Client: The target is a bacterial antibiotic biosynthesis monooxygenase, and the site spans several helices and a neighboring strand edge. The binder is a nanobody.

Target sequence: MIVEYIRYSIPEDGRDAFVDAYERAARALAASQHCLTYELSSCDEDPSQYVLRIEWDSSKGHLEGFRRSEHFRAFLPHIQPYVKAIAEMRHYTPTRVAGAGGGHASG

Starting nanobody: EVQLVESGGGLVQPGGSLTLSCAASGFSLGGFAMAWYRQAPGKKRELVAGIDYDGSTLYMDSVKGRFTISRDNAKNSVYLQMNSLRAEDTAVYYCARLLDLGFLGDYGELSWGQGTLVTVSS

How do they meet?

Consultant: CDR1 lies along the target strand at M89 and R90, CDR2 covers H62 and L63, and CDR3 reaches the helical surface from R67 to V83. Numbering is sequential along each chain. All structures and binding effects here are computed, with no experimental test behind them. Each variant is compared with its template, the best design up to that point.

Client: What about Y to L at position 53 with E to D at 109?

Consultant: Binder Y53 hydrogen bonds to target H62 and rests against L63 and H91, while E109 grazes target K84. Predicted affinity decreases. The variant has no reliable pose, so blaming the lost ring and hydroxyl is only an inference.

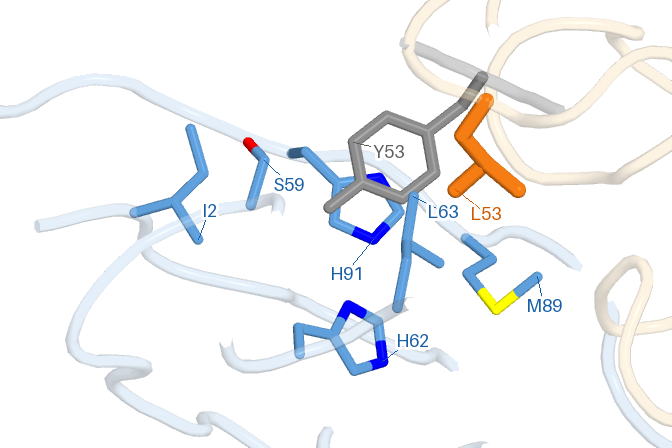
Y to L at 53, overlaid on the template's pose, with the old side chain gray, the new one orange and target residues including H62, L63 and H91 blue. Here and below, any dashes link polar atoms that lie close in one sampled model; the text counts only contacts that most of the models share.

Client: And F to L at position 32 with Y to H at 107?

Consultant: F32 touches target I86 and M89, and Y107 lies against L76 and Q80. The pair decreases predicted affinity. L32 keeps only M89, H107 trades its packing for a backbone hydrogen bond to Q80, and binder L99 loses M89. The smaller side chains probably cover less hydrophobic surface.

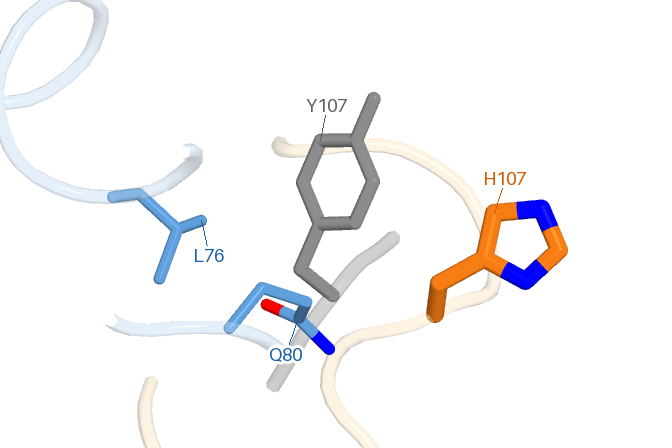
Y to H at 107, with target L76 and Q80.

Client: How about D to V at position 100, Y to S at 107 and L to Y at 110?

Consultant: D100 forms a salt bridge with target R67, Y107 covers L76 and Q80, and L110 touches V83. Predicted affinity is essentially unchanged, so the template stays. V100 meets R67 and F72, S107 has no lasting contact, and Y110 brushes K84. New hydrogen bonds from binder R97 to the V83 backbone and from binder E109 to Q80 may offset the losses.

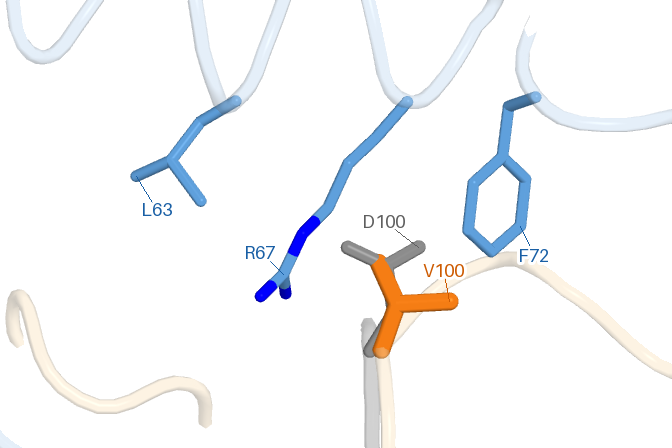
D to V at 100, with target L63, R67 and F72.

Client: What of L to Y at position 99, Y to T at 107 and L to Y at 110?

Consultant: L99 touches only target M89, Y107 meets L76 and Q80, and L110 meets V83. Predicted affinity increases, and this becomes the template. Y99 reaches R67 and a hydrophobic pocket lined by I6, F72, F75, L76, I79, V83, I86 and M89. T107 and Y110 make little contact, so filling that pocket is the likeliest reason, though it is not isolated. Binder R97 and G108 also gain hydrogen bonds, while Y53 loses its bond to H62.

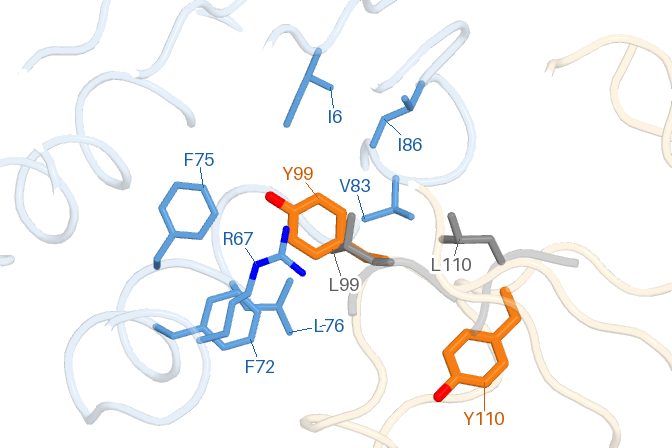
L to Y at 99 and 110, with target residues including F72, L76, V83 and I86.

Client: Then G to I at position 30, Y to F at 99 and D to T at 106?

Consultant: Y99 occupies the pocket, while G30 and D106 skim target M89 and Q80, respectively. Here predicted affinity decreases. I30 gains packing and a backbone hydrogen bond with R90, and T106 has no stable partner. F99 stays in the pocket but misses R67 and I79. The tyrosine hydroxyl may matter, as may glycine's flexibility.

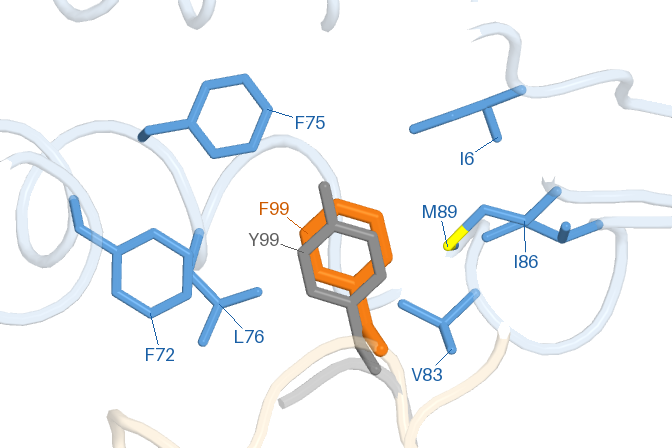
Y to F at 99, with target residues including F72, F75 and M89.

Client: What happens with G to Q at position 31, Y to L at 53 and D to Y at 100?

Consultant: G31 hydrogen bonds to target M89, backbone to backbone. Y53 touches L63 and H91, and D100 pairs with R67 and touches F72. Predicted affinity decreases sharply, and no dependable pose emerges. With contacts in all three loops altered, the cause cannot be assigned.

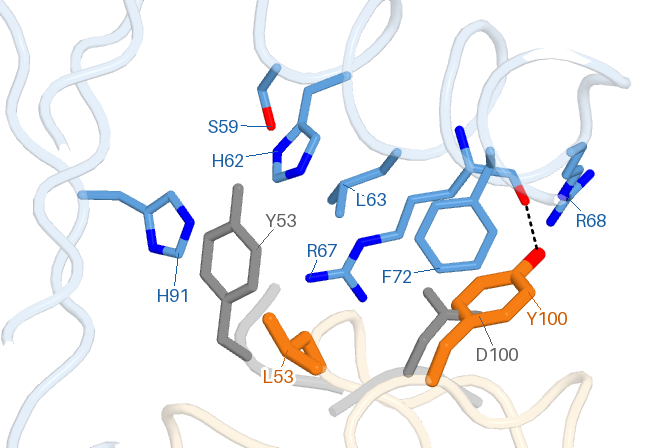
D to Y at 100 and Y to L at 53, with target residues including H62, L63 and R67.

Client: And F to V at position 27, G to I at 31 and D to Y at 100?

Consultant: F27 grazes target A87, G31 bonds to M89, and D100 meets R67 and F72. There is a large decrease in predicted affinity, with the binder's placement uncertain. A branched side chain at 31 could obstruct the close approach that backbone pairing needs.

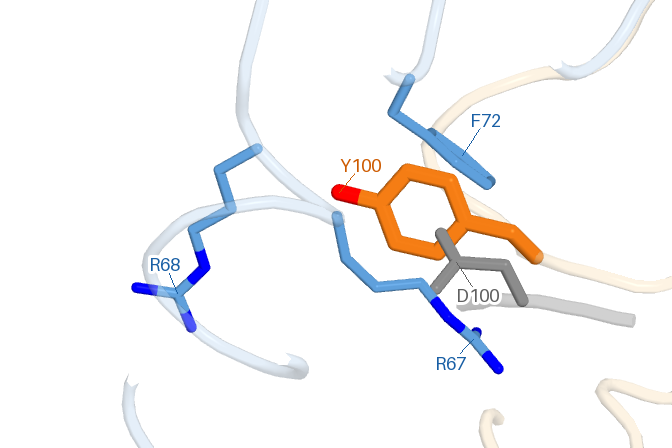
D to Y at 100, with target R67, R68 and F72.

Client: What about G to E at position 31, Y to N at 53 and E to R at 109?

Consultant: G31 pairs with target M89, Y53 covers L63 and H91, and E109 rests on Q80. Predicted affinity decreases steeply. No trustworthy pose is available to explain it, although arginine near target K84 might add repulsion to the loss of glycine and the aromatic ring.

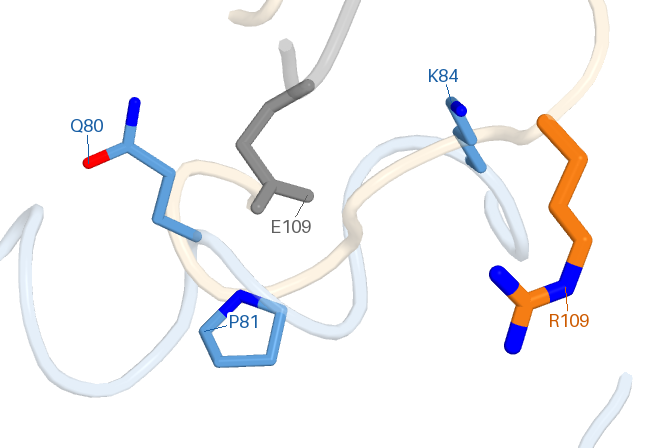
E to R at 109, overlaid on the template's pose, with target Q80, P81 and K84.

Client: How does S to D at position 28 fare with T to Q at 107?

Consultant: S28 hydrogen bonds to target R90, and T107 has no regular partner. Together the substitutions increase predicted affinity and are carried forward. D28 forms a salt bridge with R90, the longer Q107 hydrogen bonds to Q80, and binder Y53 regains its bond to H62. Either new polar pairing could contribute.

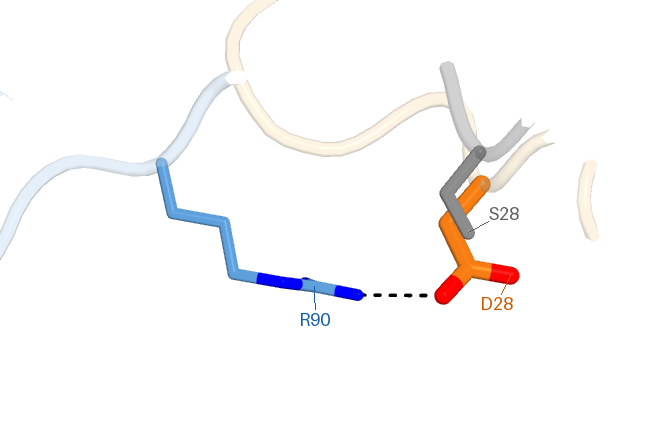
S to D at 28, with target R90.

Client: And Y to L at both positions 99 and 110?

Consultant: In this template Y99 contacts target F72, L76, V83, I86 and M89, while Y110 only brushes K84. Predicted affinity decreases greatly. L110 recovers V83, but L99 gives up the pocket packing and makes just a backbone hydrogen bond to R67. That points to the ring at 99 as the more important loss.

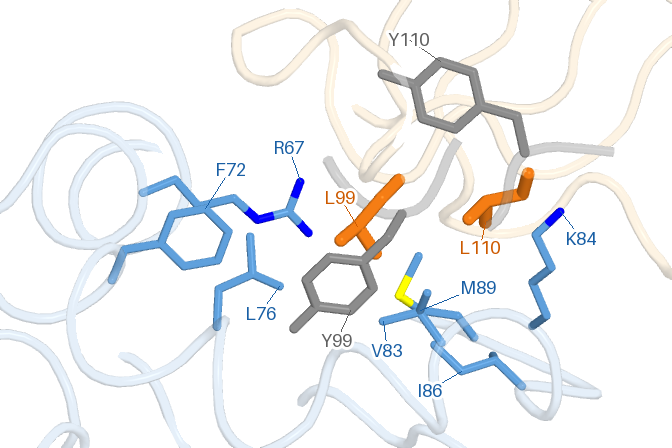
Y to L at 99 and 110, with target residues including R67, F72, V83 and K84.

Client: What of D to S at position 28, L to D at 98 and Y to L at 110?

Consultant: D28 pairs with target R90, L98 has no persistent contact, and Y110 skims K84. Predicted affinity increases, making this the template. S28 hardly reaches R90, and D98 and L110 hold no contact, so their own interactions do not explain the gain. The loops may settle differently: binder D52 takes over the R67 salt bridge from D100, and F103 leaves target L76 and gains R67 and R68.

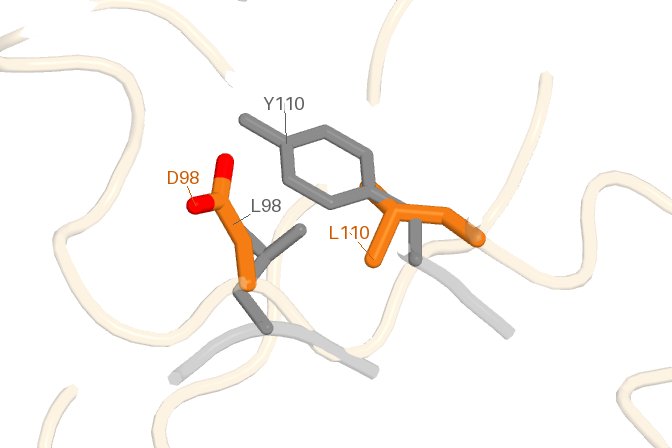
Y to L at 110 and L to D at 98, with no target residue near enough to draw.

Client: Then Y to M at position 99, D to Y at 106 and G to N at 108?

Consultant: Y99 fills the pocket and bonds through its backbone to target R67. D106 grazes Q80, and G108 has no steady partner. The result is a large decrease in predicted affinity. M99 retains only V83 and I86, a loss that Y106 on L76 and Q80, and N108 brushing K84, apparently cannot repay.

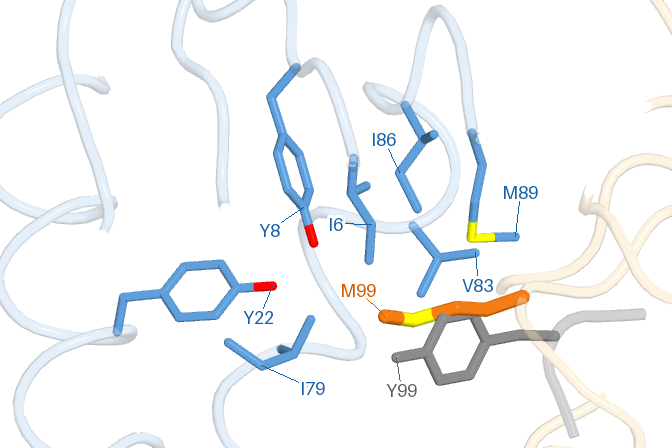
Y to M at 99, with target residues including I79, V83, I86 and M89.

Client: How about S to I at position 28, G to M at 31 and D to R at 100?

Consultant: S28 lightly touches target R90, G31 bonds to M89, and D100 lies against F72. Predicted affinity decreases markedly, and the pose is unresolved. Crowding at the strand and positive charge near target R67 are both plausible causes.

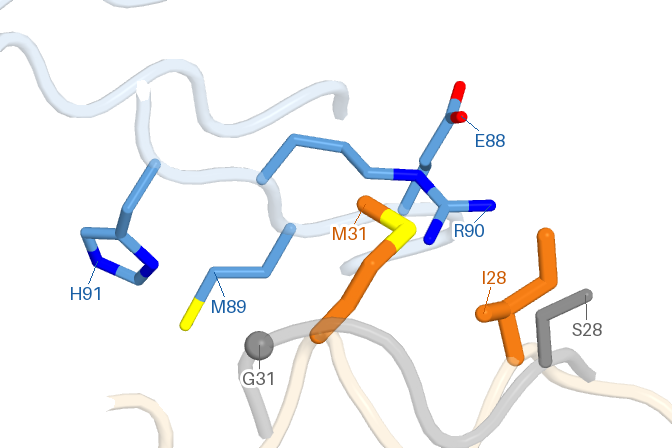
G to M at 31 and S to I at 28, overlaid on the template's pose, with target E88 through H91.

Client: And D to I at position 100, F to Y at 103 and G to H at 108?

Consultant: D100 touches target F72, F103 sits against R67, R68, F72 and R73, and G108 lacks a stable contact. This combination strongly decreases predicted affinity. I100 meets R67, F72 and L76, but Y103 merely grazes L76, as H108 does K84. Binder Y99 and L104 both lose F72, suggesting that CDR3 is displaced.

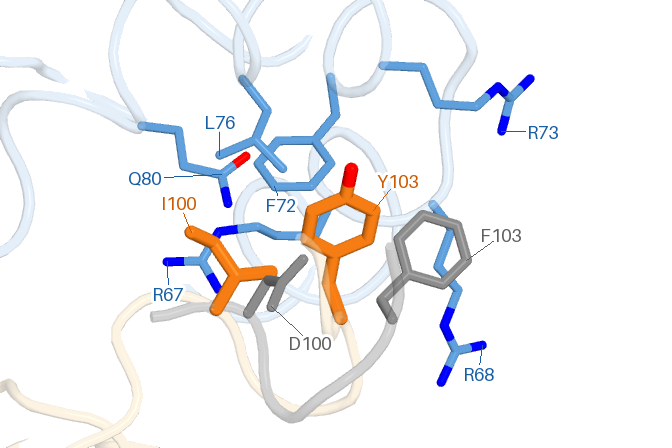
D to I at 100 and F to Y at 103, with target residues including R67, F72 and L76.

Client: What happens with Y to M at position 99, F to P at 103 and Q to S at 107?

Consultant: Y99 holds the pocket, F103 covers target F72 and the nearby arginines, and Q107 now just skims Q80. Predicted affinity decreases by a wide margin. M99 keeps the R67 backbone bond and I79, V83 and I86, but loses F72, L76 and M89. P103 and S107 make little contact. Removing both rings probably leaves the F72 patch poorly covered.

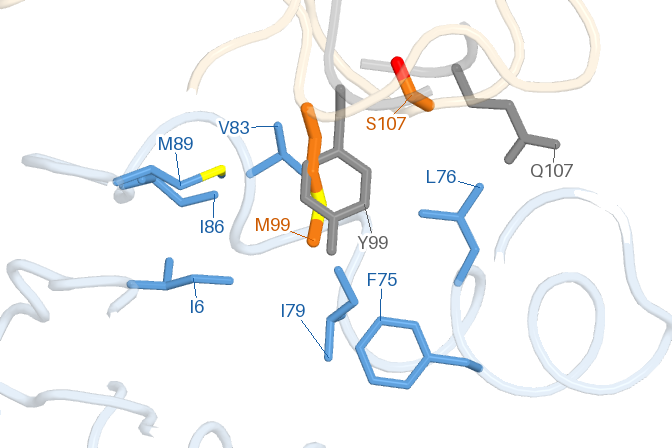
Y to M at 99 and Q to S at 107, with target residues including L76, I79 and V83.

Client: What about D to I at position 52 with Y to T at 53?

Consultant: D52 touches target L63 and pairs with R67. Y53 contacts S59, L63 and H91 and hydrogen bonds to H62. Predicted affinity decreases sharply, without a credible pose. Isoleucine cannot form the salt bridge, and threonine is probably too short to replace the ring.

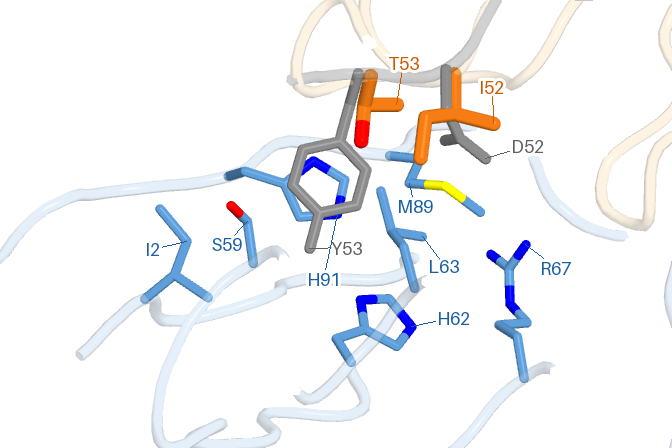
Y to T at 53 and D to I at 52, overlaid on the template's pose, with target residues including H62, L63 and R67.

Client: And G to S at position 31, L to R at 58 and R to K at 97?

Consultant: G31 and R97 bond to the target backbone at M89 and I86, respectively, and L58 grazes R68. The decrease in predicted affinity is large. S31 hydrogen bonds to the M89 backbone and to R90, but neighboring F32 loses I86 and E88. K97 holds no contact, and R58 places positive charge against target R68. Repulsion and a poorer fit along the strand may both contribute.

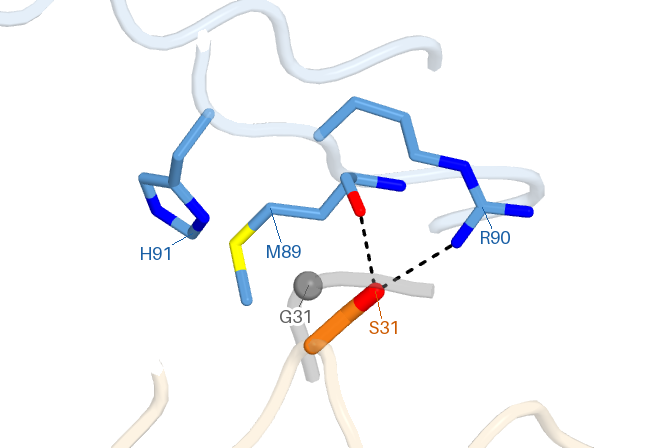
G to S at 31, with target M89, R90 and H91.

Client: Which design comes out best overall?

Consultant: The template carrying L to D at position 98, L to Y at 99 and Y to Q at 107 relative to the start. Its predicted affinity is far higher, and its interface is modeled with confidence.

Its sequence: EVQLVESGGGLVQPGGSLTLSCAASGFSLGGFAMAWYRQAPGKKRELVAGIDYDGSTLYMDSVKGRFTISRDNAKNSVYLQMNSLRAEDTAVYYCARDYDLGFLGDQGELSWGQGTLVTVSS

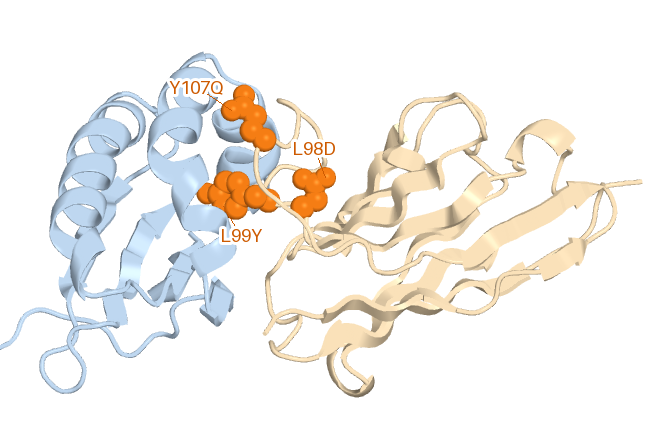
The whole complex, with the target pale blue, the binder pale orange and side chains that differ from the start as orange spheres.

Client: So what does this target want from a binder?

Consultant: The predictions favor tyrosine at binder position 99 in the hydrophobic pocket, with F103 and L104 covering target F72. Along the strand, they favor glycine at 31 for backbone pairing, phenylalanine at 32 for packing, and arginine at 97 to reach the I86 backbone. In CDR2 they favor an acidic residue at 52 facing target R67 and tyrosine at 53 beside H62. Binder E109 adds a salt bridge to target K84, while positions 28, 107 and 110 accept more variety.

Since the substitutions come in groups, these preferences are inferences. They argue against adding a side chain at 31, shrinking the aromatic residues at 53, 99 or 103, and placing positive charge near target R67, R68 or K84.